# Substitutions in a nanobody against an addiction module antidote protein

The target is an addiction module antidote protein from Pseudomonadota.

Target sequence: MALKITPFDAAEYFDDAESQAEFLADAFETGDATYIAHALGVIARARGMTAVAKNAGVTREALYKALSDKGDPRLSTLLGVTKALGLQLDVKPIGPGSLGA

Starting nanobody, numbered sequentially along the chain: EVQLVESGGGVVQPGGSLRLSCAASGFTLSDYVMPWYRQAAGIERELIASIFRGSLTRYADSVKGRFTISRDNSENTMYLQMNSLRAEDTGLYYCVKGTLRNTDSEFVTEHDHWGQGTLVTVSS

Predicted complex (target, then binder):
């Protein structure tokens, strides 16, 4: 019998707005633009890529490409996607321990 | 060389507790999504818990409320605290180095490396 492995689909963990906001916040804490794009992609897929793309003013294909490992989305795309997801970006100071390294 | 070494498995009575460890070398554990999987004999490997790069944790319904994943970045080690153990928790437990990948057409998670597994047996 061939070994079967349950796929790791992160979108299954994040099926409501609160959990999606938590995941995105977790990703933003890393400061890693590629990982942040990954988190946006996971959430967008959970909400429906076609609907998110339409509300963000891009094609579905462009949204996939912008959020891919090789993508570098414009600020306008980021803001359009977060708005389409019903999310508001917020900023707070970095904690003192993070800067003293 | 990337290595993942699980430890802490053993034999325990129902209702008991175990703490599993996953010591990582060759990479920084907090740069990756780190799931725990388990496998009972003849059954597929089941995803049971994950810790994300910013320390957010998520659990399968079968273990939620009983298992807690954590990590100690200074020791480059991930833990799985297992409480209120049941017979169905018996199996080999694996930690995995995971990477989220977004391509032009799909979003997938790669299982880059697997540990050797640690055996947990829950028996009366």
């Amino acid at each position: 019998m061939a070994l079967k492995i349950t796929p790791f689909d992160a979108a299954e963990y994040f099926d409501d707005a609160e959990s999606q906001a938590e995941f995105l916040a977790d990703a933003f804490e890393t400061g890693d633009a590629t990982y942040i794009a990954h988190a946006l992609g996971v959430i967008a897929r959970a909400r429906g890529m076609t609907a998110v793309a339409k509300n963000a003013g891009v094609t579905r294909e462009a949204l996939y490409k912008a959020l891919s490992d090789k993508g570098d989305p414009r600020l306008s795309t980021l803001l359009g996607v977060t708005k389409a997801l019903g999310l508001q970006l917020d900023v707070k100071p970095i904690g003192p321990g993070s800067l003293g390294a | 060389e990337v290595q993942l070494v699980e430890s802490g498995g053993g034999v325990v009575q129902p209702g008991g507790s175990l703490r599993l460890s996953c010591a990582a070398s060759g990479f920084t554990l907090s740069d990756y999504v780190m799931p725990w999987y388990r496998q009972a004999a003849g059954i597929e490997r089941e995803l049971i818990a994950s810790i994300f790069r910013g320390s957010l944790t998520r659990y399968a319904d079968s273990v939620k409320g009983r298992f807690t994943i954590s990590r100690d970045n200074s020791e480059n080690t991930m833990y799985l605290q297992m409480n209120s153990l049941r017979a169905e928790d018996t199996g080999l437990y694996y930690c995995v180095k995971g990477t989220l990948r977004n391509t032009d057409s799909e979003f997938v998670t790669e299982h880059d490396h697997w540990g050797q597994g640690t055996l947990v047996t829950v028996s009366s």

Every structure here, like every gain, loss or tie, is computed rather than measured.

## Step 1: S50Y and S55R

What happens when two serines in the binder's CDR2 become tyrosine and arginine?

Prediction: The variant scores level with the starting design, which remains the reference, the best design so far. Y50 lies against target F8 and Y13 but lacks serine's hydrogen bond to Y13, and binder V33 and P35 lose contact with F8. R55 adds a salt bridge to target E29, so gains and losses may cancel.

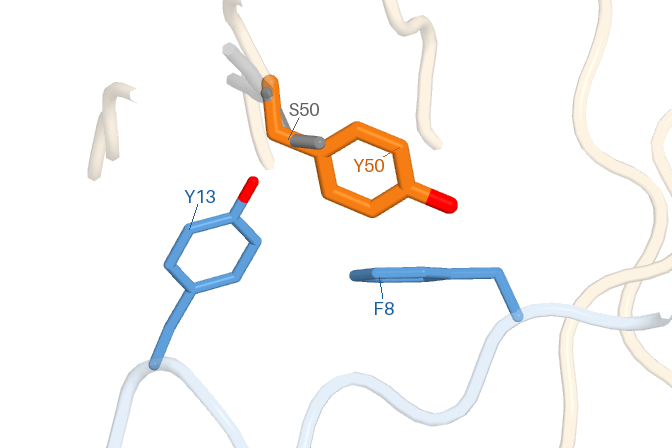
S50Y beside target F8 and Y13, with the old side chain gray, the new one orange and target residues blue. Dashes in these pictures mark polar contacts in a single prediction; the discussion ignores those that don't recur across predictions.

## Step 2: S50G

How does the binder fare without a side chain at position 50?

Prediction: Predicted affinity is higher, and S50G enters the reference. Glycine gives up the hydrogen bond to target Y13 and only grazes F8, while binder R58 and T109 gain hydrogen bonds to the target backbone. The extra room may let the surrounding interface settle differently.

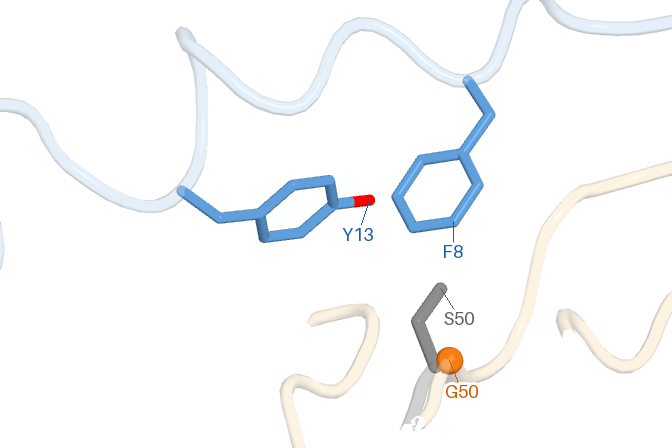
S50G with target F8 and Y13.

## Step 3: V33L and R58K

What follows from conservative substitutions in CDR1 and CDR2?

Prediction: This pair scores far below the reference. L33 still touches target F8, and K58 keeps the salt bridge to target E22 but loses the hydrogen bond to the Y13 backbone. Binder Y37 also parts from target I5 and T6. The larger leucine may shift the target's N-terminal loop, though neither substitution is tested alone.

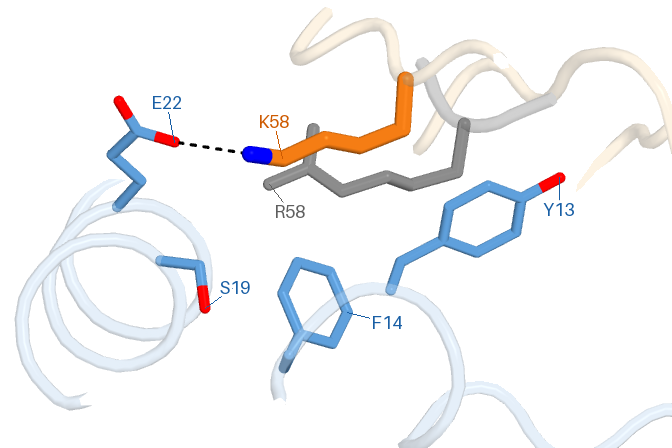
R58K among target Y13, F14, S19 and E22.

## Step 4: R53N and F107I

How do asparagine in CDR2 and isoleucine in CDR3 compare with the larger residues they replace?

Prediction: Predicted affinity is much lower, so neither is kept. N53 retains target Y35 but loses T30 and the salt bridge to D32. I107 meets target V42 and R45 but no longer G41. Reduced contact at either site could contribute.

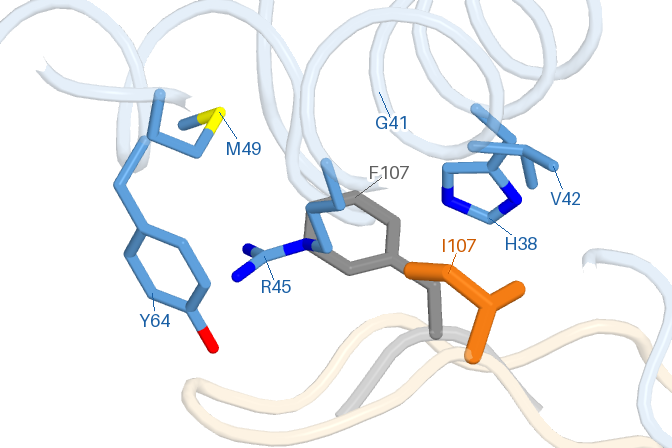
F107I with target H38, G41, V42, R45, M49 and Y64.

## Step 5: L100F and N102S

What if CDR3 takes an aromatic ring at 100 and a smaller polar residue at 102?

Prediction: The design scores above the reference, and both substitutions carry forward. F100 rests on target Y35 and H38, without leucine's V42 contact or backbone hydrogen bond to H38. S102 now hydrogen-bonds to H38 and makes a backbone-to-backbone bond with target D69. A ring plausibly suits these aromatic neighbours, but the credit cannot be divided.

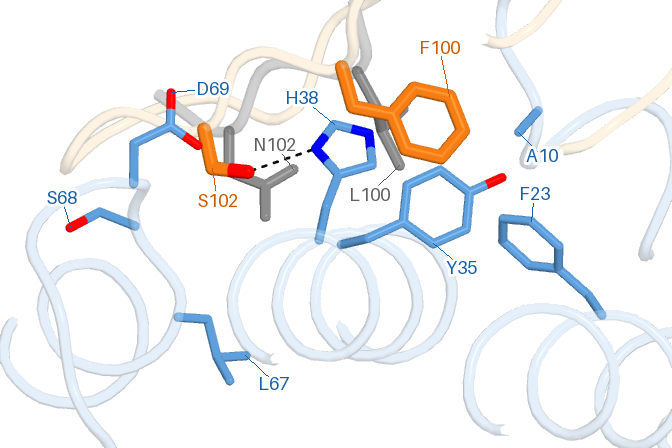
N102S and L100F with target residues including Y35, H38, S68 and D69.

## Step 6: F52L and F100H

What is the effect of exchanging two binder phenylalanines for leucine and histidine?

Prediction: The variant falls far below the reference and is dropped. In the reference, F52 sits among target F8, A10, F14 and F23, and F100 lies against Y35 and H38. The variant cannot be placed reliably on the target, so its contacts are unknown. Leucine may underfill the hydrophobic cluster, or the more polar histidine may fit its site poorly.

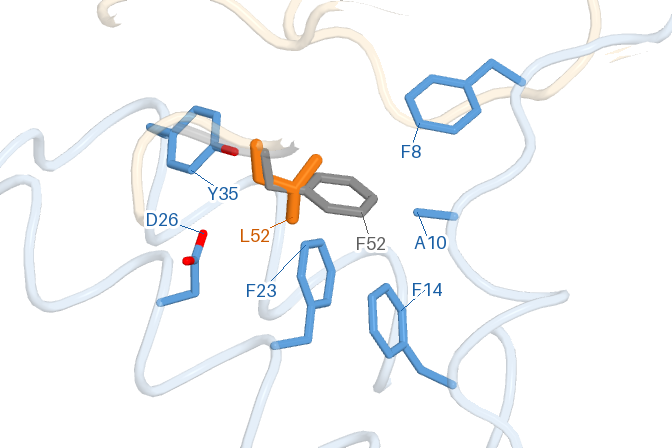
F52L laid onto the earlier design's pose, near target F8, A10, F14 and F23.

## Step 7: E106K and F107L

How does CDR3 respond to a charge reversal beside a change from phenylalanine to leucine?

Prediction: Predicted affinity is lower, and the reference stands. E106 only skims target R45 and Y64, whereas F107 reaches target H38, G41, V42, M49, Y64 and L67. Neither replacement holds a consistent contact. Leaving this helical surface probably costs something, though either substitution could cause the departure.

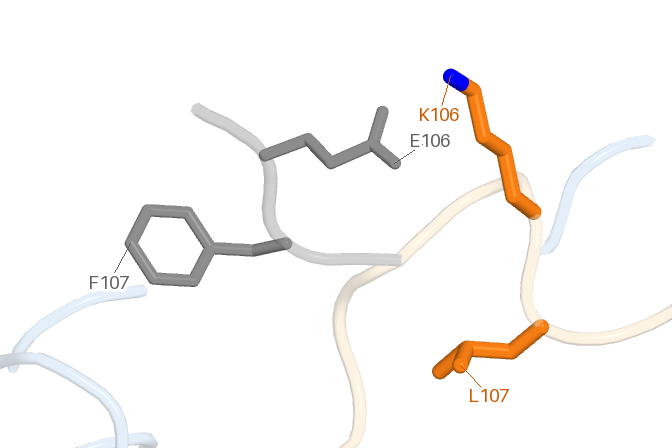
F107L and E106K, with the old binder laid onto the new pose and no target residue near enough to draw.

## Step 8: G50S and H111L

What comes of restoring serine at 50 while placing leucine at 111 in CDR3?

Prediction: The combination has higher predicted affinity and becomes the reference. S50 regains its hydrogen bond to target Y13, and L111 settles against target F8, which histidine only brushed. Since glycine outscored serine in step 2, the nonpolar contact at 111 is the likelier source of the gain, although it is not isolated.

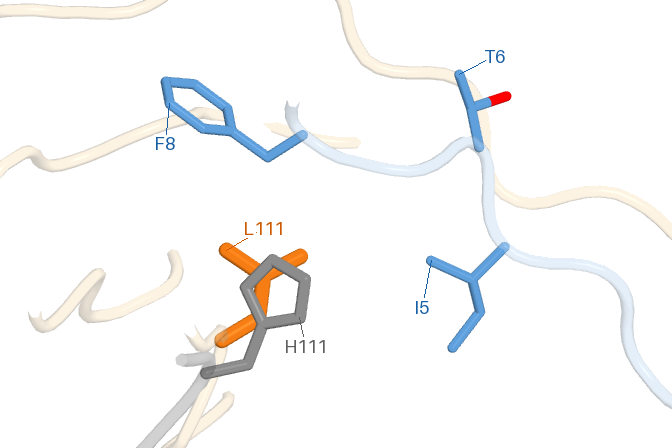
H111L beside target I5, T6 and F8.

## Step 9: L56K and S105W

Where does a design with lysine in CDR2 and tryptophan in CDR3 rank?

Prediction: It scores below the reference and is set aside. K56 forms a salt bridge with target E22 but loses leucine's contact with F14. W105 reaches target E61 and Y64, where serine made little contact, while binder S102 loses its hydrogen bond to target H38. The new contacts apparently do not repay those lost.

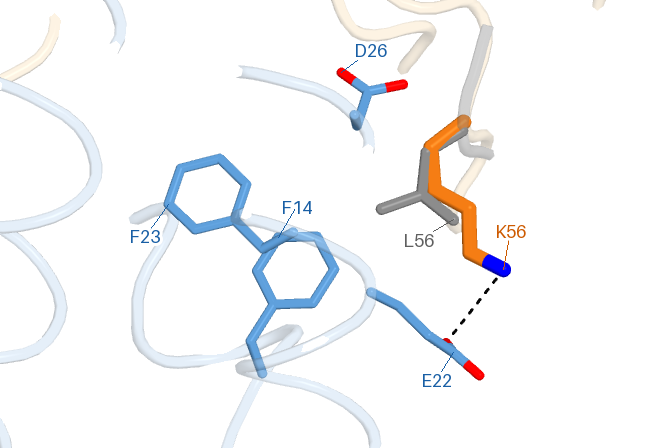
L56K with target F14, E22, F23 and D26.

## Step 10: S50V and F107D

What happens with valine at binder position 50 and an acid at 107?

Prediction: Predicted affinity is far lower, and neither carries forward. V50 touches target F8 but has no hydroxyl to offer Y13. D107 gains a salt bridge to target R45 while losing G41, M49, Y64 and L67. A charge on this largely nonpolar patch may be costly, and valine may add to the penalty.

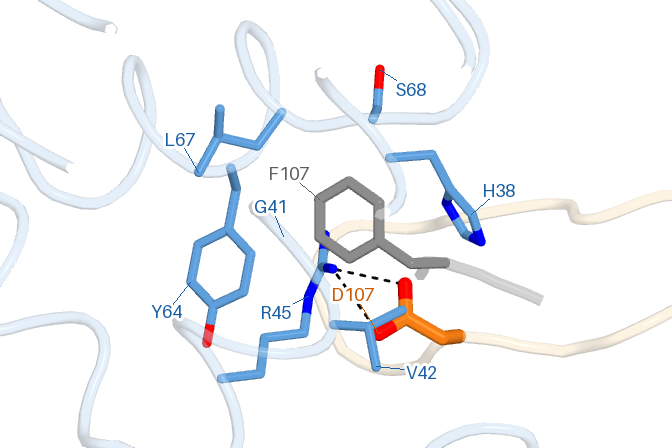
F107D among target residues including H38, V42, R45 and Y64.

## Step 11: S50D

How does aspartate compare with serine at binder position 50?

Prediction: Aspartate scores below the reference, so serine stays. Both touch target F8 and Y13 and hydrogen-bond to Y13, so the contacts do not explain the difference. One possibility is the cost of stripping water from a carboxylate beside aromatic rings.

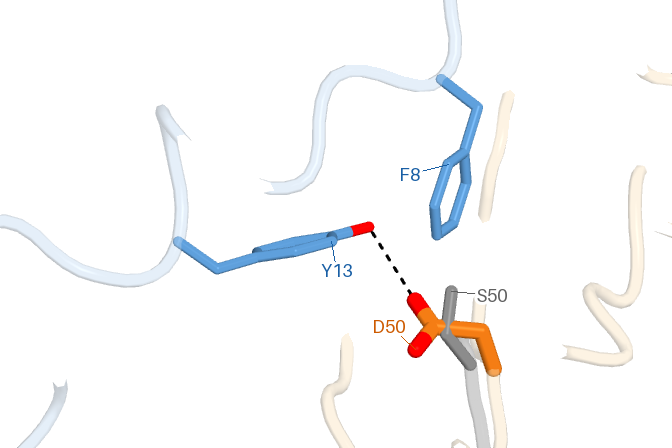
S50D next to target F8 and Y13.

## Step 12: R53S and R58W

What if two CDR2 arginines become serine and tryptophan?

Prediction: The result is much lower predicted affinity, leaving the reference unchanged. S53 keeps only target Y35, and W58 stays against target Y13 and F14. The salt bridges to target D32 and E22 both disappear, and binder Y37 loses its hydrogen bond to target T6. Removing so much positive charge from an acidic surface may be responsible, as may tryptophan's bulk.

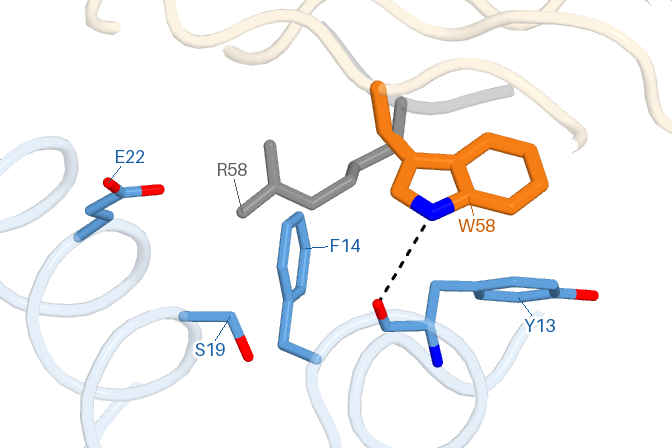
R58W with target Y13, F14, S19 and E22.

## Step 13: D31E and T109S

What do a longer acid in CDR1 and a smaller hydroxyl residue in CDR3 do?

Prediction: Predicted affinity is essentially unchanged, and the reference is retained. Neither acid at 31 engages the target consistently. S109 touches target F8 as threonine does, suggesting that the methyl group is dispensable.

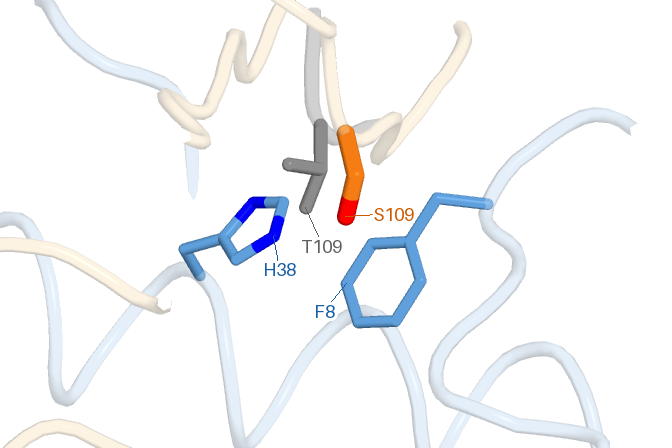
T109S near target F8 and H38.

## Step 14: R53E and D104I

How does the binder fare with a reversed charge at 53 and isoleucine at 104?

Prediction: It scores below the reference, and both are discarded. E53 still touches target Y35 but puts a negative charge near D32, arginine's former partner. I104 makes firmer contact with target K65 than aspartate does, while binder F107 loses target H38 and V42. Repulsion is a plausible cause, though the CDR3 changes may also matter.

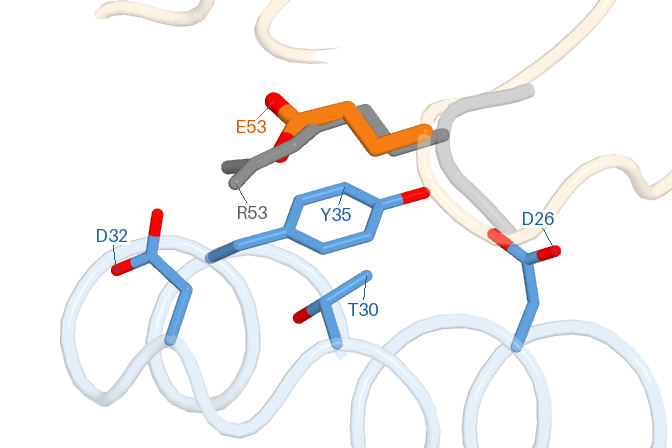
R53E with target D26, T30, D32 and Y35.

## Step 15: D31T and V33Y

What results from putting threonine and tyrosine into CDR1?

Prediction: Predicted affinity is lower, so the reference holds. Position 31 still has no lasting contact. Y33 touches target F8 as valine does, but binder P35 loses F8 and binder Y37 loses target I5 and its hydrogen bond to T6. Despite new CDR3 contacts with target P7, the pattern recalls step 3 and suggests that bulk at 33 displaces the target's N-terminal loop.

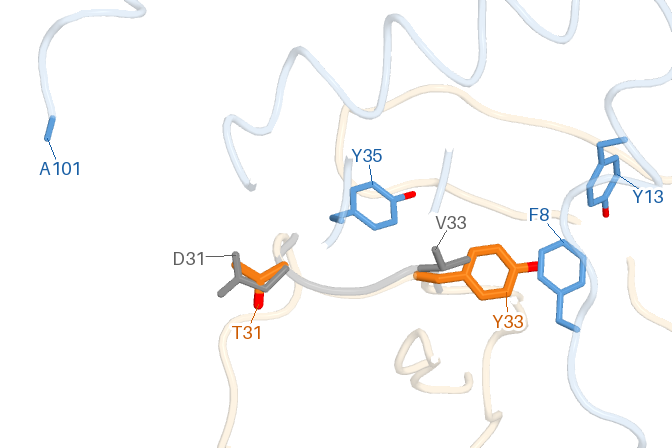
V33Y and D31T with target residues including F8, Y13 and Y35.

## Step 16: R53L and F107Q

Where do leucine at 53 and glutamine at 107 leave the binder?

Prediction: The variant scores about even with the reference and does not replace it. L53 keeps target Y35 without the D32 salt bridge. Q107 retains target H38, G41 and V42, loses M49, Y64 and L67, and hydrogen-bonds through its backbone to target R45. The contacts do not fully explain the tie, which implies that neither the salt bridge at 53 nor the ring at 107 is indispensable.

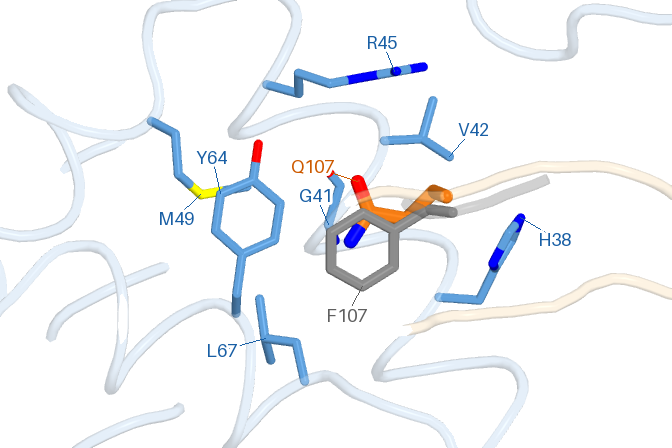
F107Q among target H38, G41, V42, R45, M49, Y64 and L67.

## The final design: L100F, N102S and H111L

The best design overall is the reference from step 8, whose predicted affinity is far higher than that of the start. It carries L100F, N102S and H111L, with position 50 back to serine, and its interface is modelled with confidence.

Final sequence: EVQLVESGGGVVQPGGSLRLSCAASGFTLSDYVMPWYRQAAGIERELIASIFRGSLTRYADSVKGRFTISRDNSENTMYLQMNSLRAEDTGLYYCVKGTFRSTDSEFVTELDHWGQGTLVTVSS

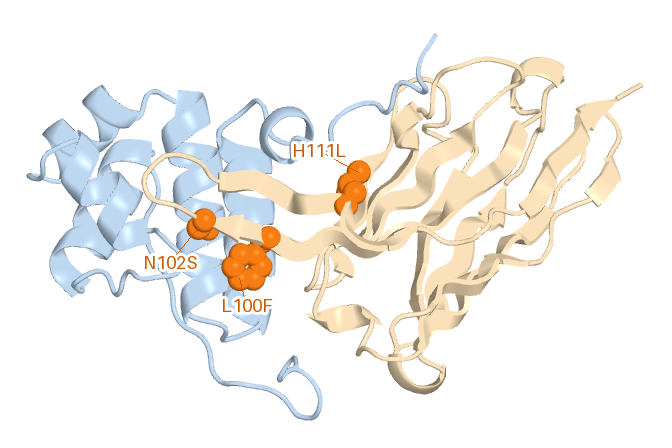
The whole final complex, with the target pale blue, the binder pale orange and side chains that differ from the start as orange spheres.

## What this target wants from a binder

The predictions favor a mostly nonpolar surround for target F8, supplied by binder V33, P35, L47, F52 and L111, while framework Y37 and residues 43 to 45 hold the target's N-terminal loop. Position 33 appears best kept small, since both variants with larger residues there score lower. At 50, glycine outscores serine in the only direct comparison, and aspartate is disfavored.

In CDR2, they favor hydrophobic F52 and L56 against target F14, with R58 reaching target E22. Position 53 suits arginine beside target D32 and Y35. Leucine is tolerated in one pairing, whereas variants with asparagine, serine or glutamate score lower.

In CDR3, they favor aromatic F100 together with small, polar S102 around target H38. Position 107 does best with an uncharged side chain covering target H38, G41 and V42, as phenylalanine and glutamine can.

Most of these preferences are inferred from paired substitutions. With that limit, the predictions argue against acids at 50, 53 and 107, against removing both CDR2 salt bridges at once, and against trading hydrophobic contact for a new salt bridge.